Designing a minibinder for a putative pre-16S rRNA nuclease

The target is a putative pre-16S rRNA nuclease from Pseudomonadota.

Target sequence: MLNLTMAQDTHHIHTIETVMGLDFGIAKMGIALGNTLTQTASPLMQFKMDNGKPNWDELLKLIESWQVSTIIIGLPLNVDGTASELGNRAKKFARRLKHQLEEAHRPRPIILADERLTSREAKSLAWEYGLIKSDKEPIDSIASAIMLGSWLRSGEGALLS

Starting binder: DLDDYVSAEEFREYYRRQYDLVERYNAVPPGDTAKEAEIKAQIFELMHAFIRLAQENGLGDAV

In silico complex, binder last:
Amino acid sequence: MLNLTMAQDTHHIHTIETVMGLDFGIAKMGIALGNTLTQTASPLMQFKMDNGKPNWDELLKLIESWQVSTIIIGLPLNVDGTASELGNRAKKFARRLKHQLEEAHRPRPIILADERLTSREAKSLAWEYGLIKSDKEPIDSIASAIMLGSWLRSGEGALLS
Amino acid sequence: DLDDYVSAEEFREYYRRQYDLVERYNAVPPGDTAKEAEIKAQIFELMHAFIRLAQENGLGDAV
């Protein structure tokens, strides 16, 4: 809560926010959901993409229907930290998503998370709890869940401006 | 750290149930909005039940 209220207000300790992780792709995008209190994330679905473009109405409806407050988009960077071609397209997608949400009068913070910063703990938990056990699972939604879980624990990312 | 508040068995059960519900959610025929809403509500309820379990064990207690 803002300091301007000056209230001794305990209401914020019980605020539970749903967050969404997006693992951008040209043909499909992995979507995960998580919550800020338990800092847990789970895969939700693969979302169809047409050369990096979603059906915007469907994506915006999904975001609203799951009551998403913050969107985290993973950035695939080269090992040396330079922007990859896919990473540049992910940034373009993020800017278009921001615009679409603003046009719909439903803005949400969008955070760009460096996928190289995915924590050892998040990867270890993914193995321990069965998120990574076979290639029969949708790979993109699992990758999105791992990235989102890492972000929930670290908070590291760049707010898209 | 969340593993101070829930056991590994509780984590595995949560993810098992979450996967089951998500699979059902993705299998809903297009246009069956009542079924879609029902399964979505169950996913939210499962998330909130897991949150309550962690809170009952001390997550979010005094800083």

Every structure and effect described here is a prediction, and none rests on a binding measurement.

1. What happens with leucine in place of Ala8, a residue in the binder's first helix that just grazes the target's Glu128 and Tyr129? Predicted binding is about the same. Leucine rests more fully against both residues, but the added contact brings no evident benefit, and the starting design remains the running best.

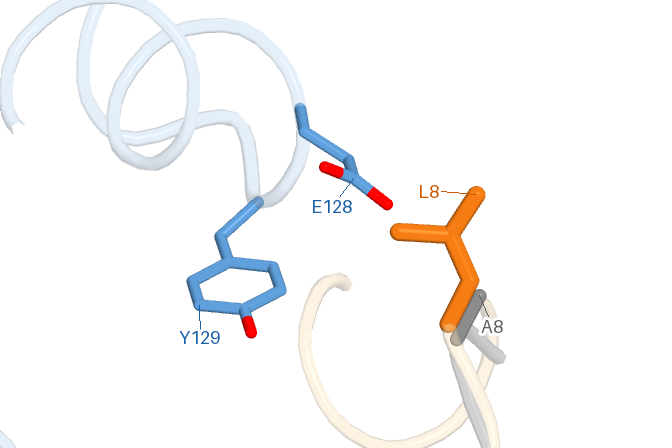
Leucine in place of Ala8 beside the target's Glu128 and Tyr129, with the old side chain gray, the new one orange and target residues blue. In every panel, a dashed line is a polar contact in that particular model; some don't hold up in repeat predictions, and the text doesn't count them.

2. What about phenylalanine in place of Ile51, which sits in the second helix against the target's Ile16, Asn35 and Thr38? This candidate is predicted to bind more weakly and is set aside. Its position on the target is uncertain, so the reason is a guess: a rigid ring may not fit where the branched isoleucine does.

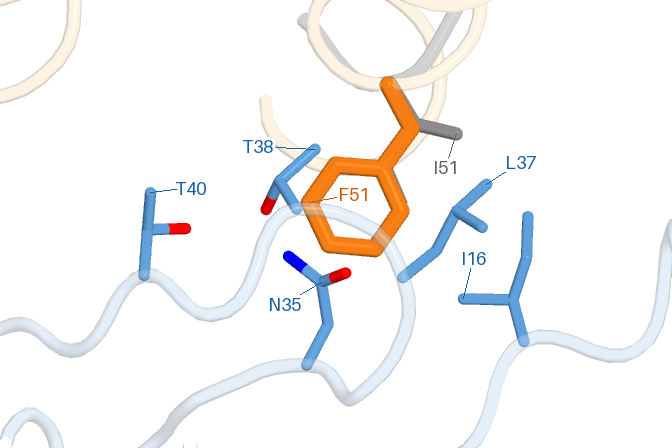
Phenylalanine in place of Ile51, overlaid on the earlier pose, with the target's Ile16, Asn35, Leu37, Thr38 and Thr40.

3. Does serine in place of Ala54, a second-helix residue that brushes the target's Thr38, make a difference? The predicted effect is neutral, and alanine stays. Serine touches Thr38 just as lightly and its hydroxyl finds no partner on the target, while the binder's Tyr19 loses contact with the target's Leu131.

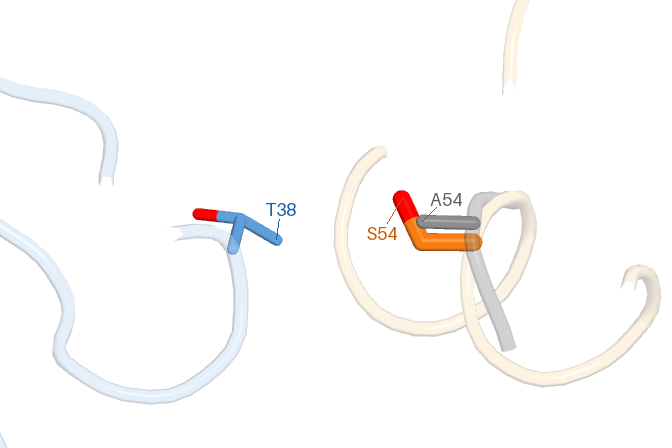
Serine in place of Ala54, near the target's Thr38.

4. What comes of leucine in place of Phe11 together with arginine in place of Asn57? Phe11, in the first helix, lies against the target's Thr40 and Tyr129, while Asn57, in the second, has no lasting contact. The candidate is predicted to bind much more tightly and becomes the running best, with both mutations carried forward. Leu11 keeps Tyr129 but releases Thr40, and Arg57 stays clear of the target. The binder's Tyr15 trades a hydrogen bond to the backbone of target Ala41 for contact with Thr40, its Phe50 reaches Thr38, and its Gly60 backbone hydrogen-bonds to the target's His14. The smaller leucine may let neighbouring rings settle in, but neither mutation can be credited alone.

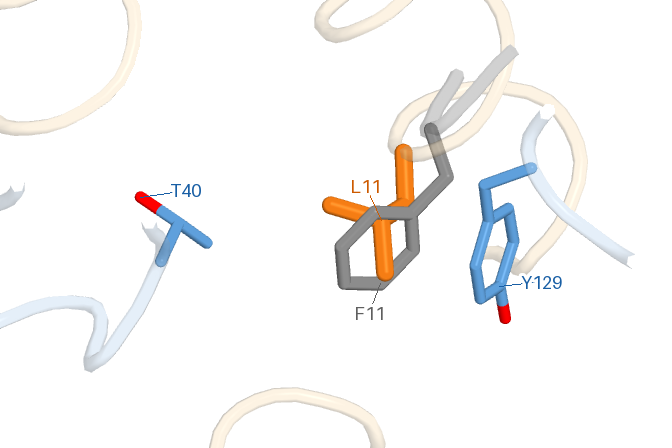
Leucine in place of Phe11, with the target's Thr40 and Tyr129.

5. How does the binder fare with serine in place of Val22, which meets the target's Leu44 from the first helix? The predicted effect is positive, and this is the new running best. Serine still touches Leu44, and the binder's Tyr25 gains the target's Met45. The binder's Asn26 moves its hydrogen bond from the backbone of Leu44 to that of Gln46, while the Gly60 bond to His14 disappears. A smaller side chain probably lets the helix sit more comfortably along this target strand.

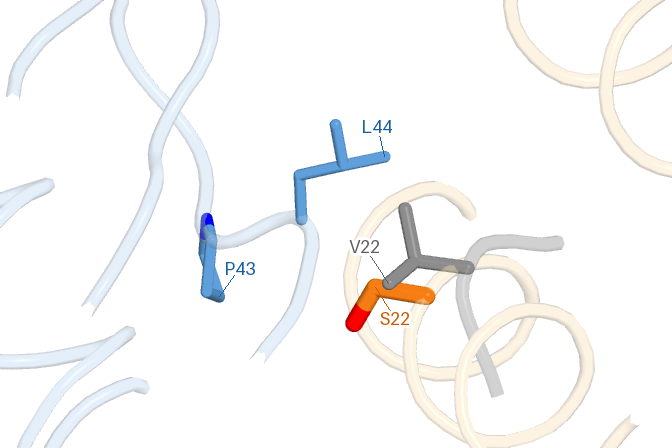
Serine in place of Val22, next to the target's Pro43 and Leu44.

6. What follows from valine in place of Leu11, which touches the target's Tyr129, plus proline in place of Gln55, which touches its Leu37 from the second helix? Binding is predicted to be much weaker, and both mutations are dropped. No reliable arrangement of the complex emerges. Proline tends to disrupt helices and valine has less reach than leucine, so either could be responsible.

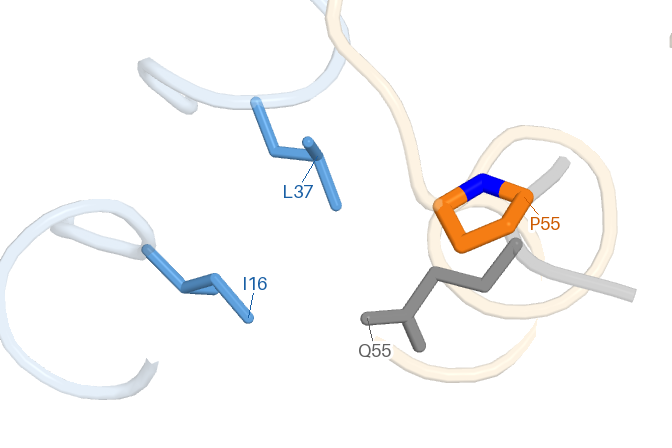
Proline in place of Gln55, with the target's Ile16 and Leu37.

7. What does tryptophan do in place of Glu23, a first-helix residue that only skims the target's Pro138? Predicted binding hardly moves, so the running best stands. The large ring does lie against Pro138, a common pairing in proteins, but covering this loop appears to add little.

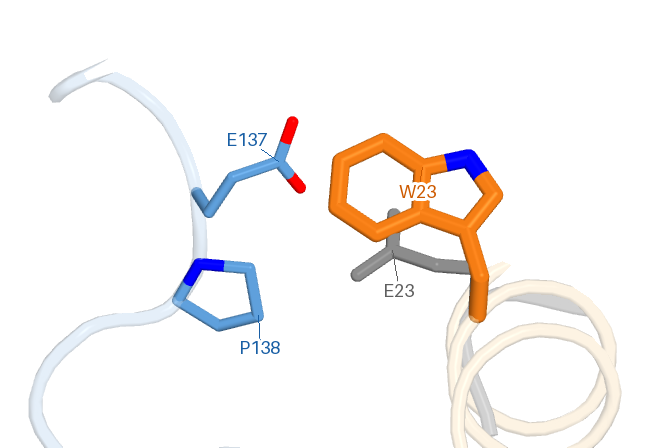
Tryptophan in place of Glu23, beside the target's Glu137 and Pro138.

8. What is the result of glycine in place of Tyr25 and asparagine in place of Phe44? From the first helix, Tyr25 touches the target's Leu44, Met45 and Trp66 and hydrogen-bonds to Trp66; from the second, Phe44 meets Trp66 and Gln67. The predicted effect is strongly negative, and the pair is discarded. The binder can no longer be placed with any certainty. Removing both rings probably strips the hydrophobic cover from Trp66, and glycine may also loosen the helix, though each mutation's share is unknown.

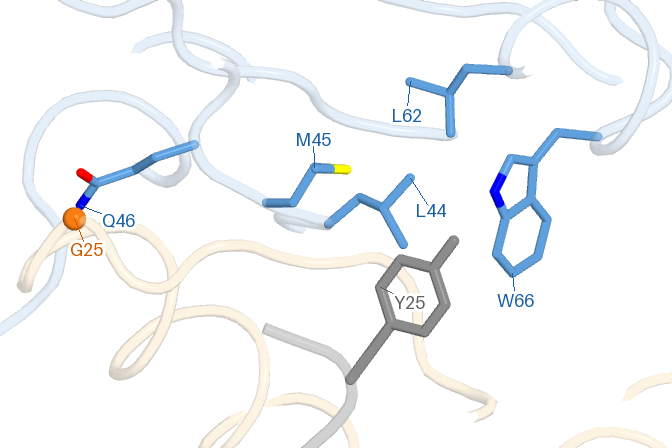
Glycine in place of Tyr25, overlaid on the earlier pose, with the target's Leu44, Met45, Gln46, Leu62 and Trp66.

9. And lysine in place of Met47, a second-helix residue in faint contact with the target's Asn35? This candidate is predicted to bind far more weakly and goes no further. Lysine forms a hydrogen bond to the target's Thr18, but the binder shifts on the target. Accommodating a charge here may cost more than one hydrogen bond repays.

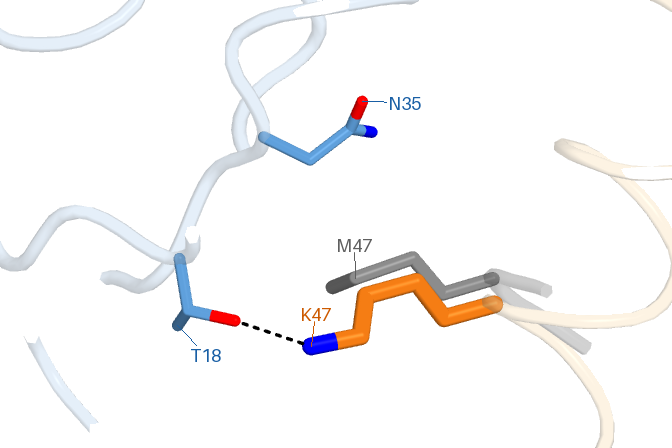
Lysine in place of Met47, with the target's Thr18 and Asn35.

10. What changes with alanine in place of Arg12, which leans on the target's Tyr129 from the first helix? The predicted effect is negligible, and the running best keeps its arginine. Alanine makes no lasting contact with the target, which suggests that Arg12 contributes little in this design, perhaps because the binder's Leu11 and Tyr15 already cover Tyr129.

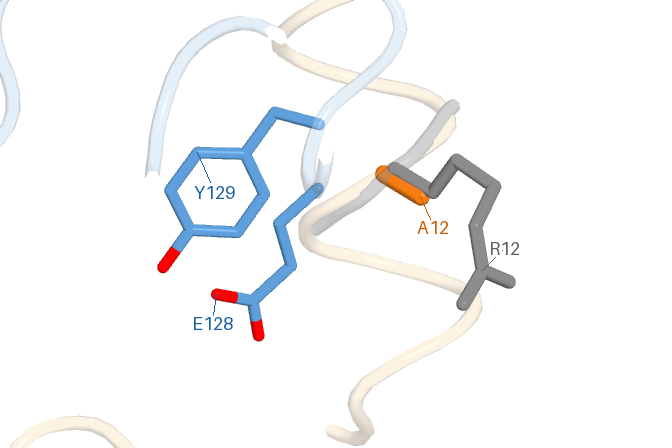
Alanine in place of Arg12, near the target's Glu128 and Tyr129.

11. How about leucine in place of Ile51, which now touches the target's Ile16 and Asn35? Much weaker binding is predicted, so isoleucine stays. Leucine keeps Ile16 but exchanges Asn35 for Leu37 and Thr38. Meanwhile the binder's Phe50 loses Thr38, its Gln55 loses Leu37, and its Asn26 loses the bond to Gln46. Since leucine is the same size as isoleucine, and phenylalanine also fares worse, this site seems to select for shape as well as hydrophobicity.

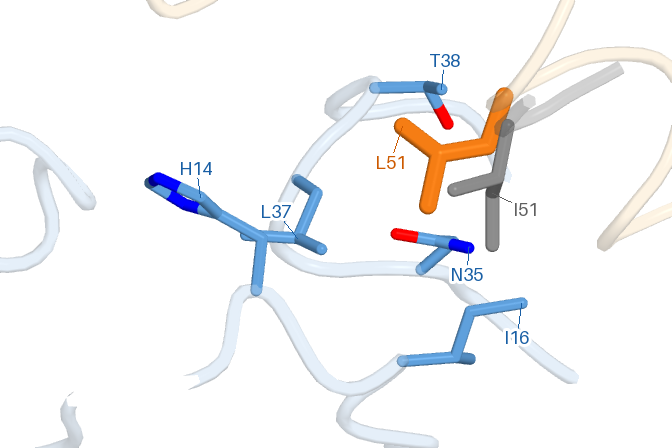
Leucine in place of Ile51, among the target's His14, Ile16, Asn35, Leu37 and Thr38.

12. What if arginine stands in place of Tyr14, a first-helix residue that lightly touches the target's Thr40? The predicted effect is large and negative, and the mutation is left behind. Arginine hydrogen-bonds to the target's Ser42, and the binder's Tyr15, Lys40 and Met47 pick up the target's Pro43, Ser65 and Leu33, respectively. However, Leu11 leaves the target's Tyr129 and Tyr15 leaves Thr40. The Tyr14 ring may help hold these neighbours in position.

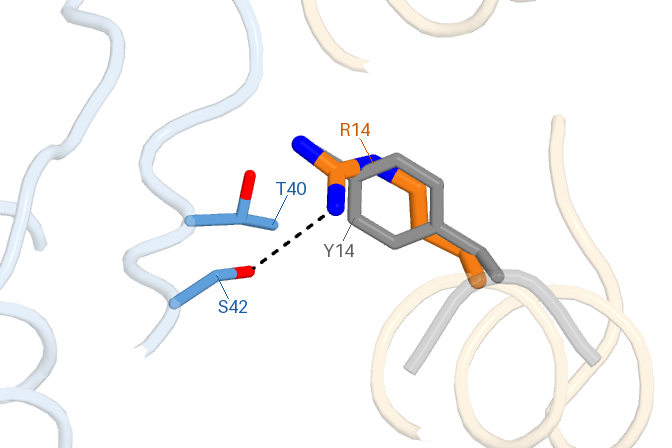
Arginine in place of Tyr14, with the target's Thr40 and Ser42.

13. Where does isoleucine in place of Val6 lead when paired with valine in place of Ser22? Val6 lies in a binder loop without lasting target contact, and Ser22 touches the target's Leu44. The candidate is predicted to bind more weakly, and neither mutation is kept. Ile6 stays off the target, while Val22 touches both Pro43 and Leu44. The binder's Tyr19 loses Pro43, and its Asn26 bond returns from Gln46 to Leu44. This agrees with the preference for serine in candidate 5, although Ile6 could contribute.

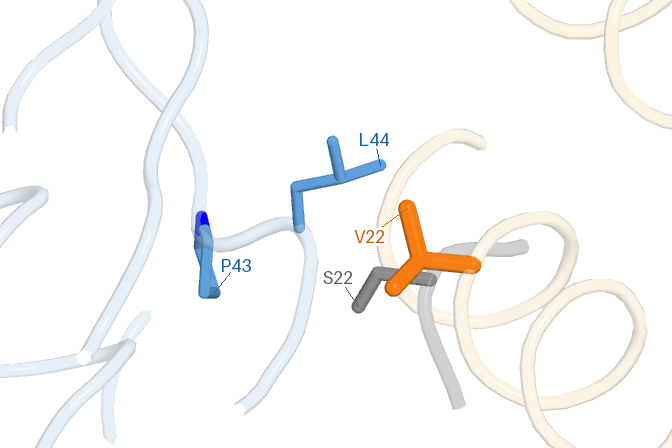
Valine in place of Ser22, against the target's Pro43 and Leu44.

14. What is the effect of tyrosine in place of Phe50, which rests on the target's Thr38 from the second helix? Predicted binding becomes far weaker, and phenylalanine is retained. Tyrosine holds no stable target contact. The binder's Met47 gains the target's Asn35, but its Tyr25 loses Met45 and its Asn26 again reverts from Gln46 to Leu44. The added hydroxyl may lack room or a polar partner, nudging the whole interface.

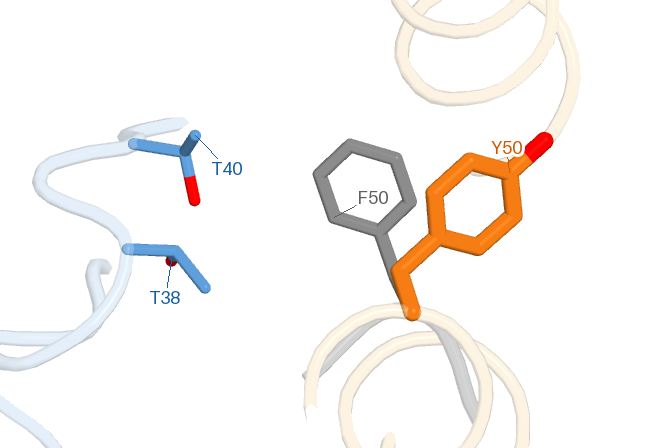
Tyrosine in place of Phe50, near the target's Thr38 and Thr40.

15. What happens with tryptophan in place of Ser22, beside the target's Leu44, and alanine in place of Leu59, a binder loop residue touching the target's Leu37 and Thr38? The predicted effect is sharply negative, leaving the running best unchanged. The modelled complex is too uncertain to show contacts. Tryptophan plausibly crowds a site that favors serine over valine, and alanine removes hydrophobic surface, but the two effects cannot be separated.

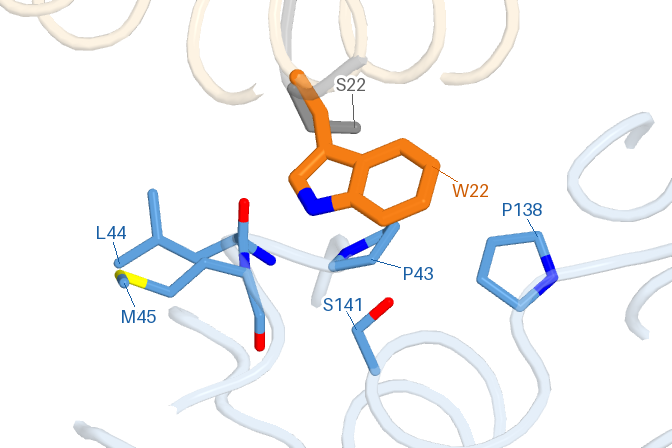
Tryptophan in place of Ser22, with the target's Pro43, Leu44, Met45, Pro138 and Ser141.

16. How does tryptophan do in place of Phe44, which lies against the target's Trp66 and Gln67? The candidate is predicted to bind more tightly and takes over as the running best. Tryptophan keeps both contacts, and the binder's Lys40 now rests against the target's Ser65 and hydrogen-bonds to its backbone. The broader ring probably covers this patch more completely and helps seat the second helix.

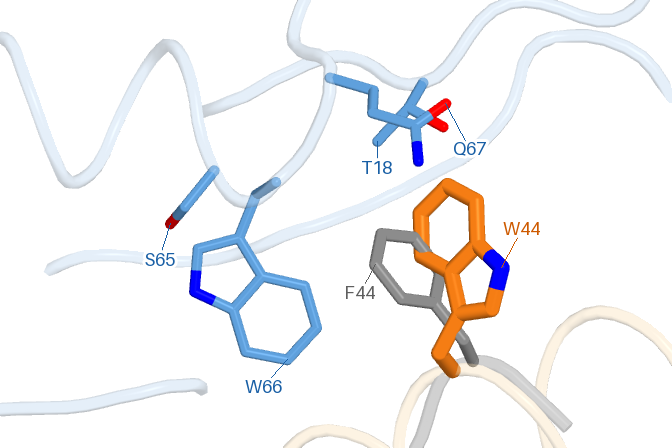
Tryptophan in place of Phe44, with the target's Thr18, Ser65, Trp66 and Gln67.

17. What comes of arginine in place of both Leu2 and Tyr15? Leu2, in the binder's opening loop, touches the target's Thr38, and Tyr15, in the first helix, touches its Thr40, Tyr129 and Leu131. Binding is predicted to be much weaker, so neither is adopted. No dependable binding position is found. Both mutations put a charge against uncharged target residues, a likely cause, though the blame cannot be divided.

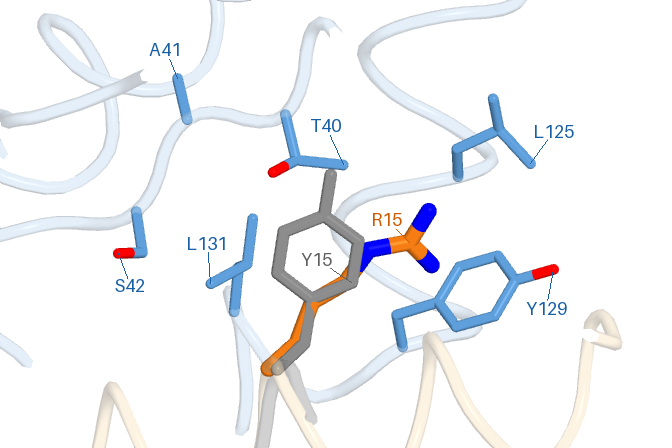
Arginine in place of Tyr15, overlaid on the earlier pose, with the target's Thr40, Ala41, Ser42, Leu125, Tyr129 and Leu131.

The best design overall is candidate 16, which carries Leu11, Ser22, Trp44 and Arg57. It is predicted to bind much more tightly than the starting design, and its interface is modelled with confidence.

Final binder: DLDDYVSAEELREYYRRQYDLSERYNAVPPGDTAKEAEIKAQIWELMHAFIRLAQERGLGDAV

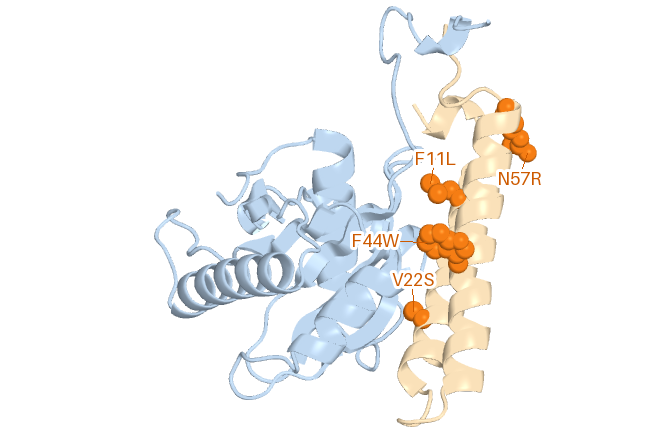
The final complex, with the target pale blue, the binder pale orange and side chains that differ from the start as orange spheres.

What does this target want from a binder? Around its Trp66, the predictions favor aromatic rings, with tyrosine at binder position 25 and tryptophan over phenylalanine at 44, supported by Lys40 bonding to the target's Ser65. Along the target strand from Leu44 to Gln46, they favor a small serine at 22, with Asn26 bonding to the Gln46 backbone. The target's Tyr129 is covered by the binder's Leu11 and Tyr15, although Leu11 is only assessed alongside another mutation. Near the target's Ile16, Asn35 and Thr38, they favor closely fitted hydrophobic side chains, namely phenylalanine at 50 and isoleucine at 51.

The predictions argue against arginine at 14 and lysine at 47, despite the hydrogen bonds these make, and against even conservative swaps at 50 and 51. Paired mutations also counsel caution over proline at 55, bulk at 22, charge at 2 and 15, and removing the rings at 25 and 44. The changes tried at 8, 12, 23 and 54 leave predicted binding about the same, so fit at the central patches appears to matter more than added contact elsewhere.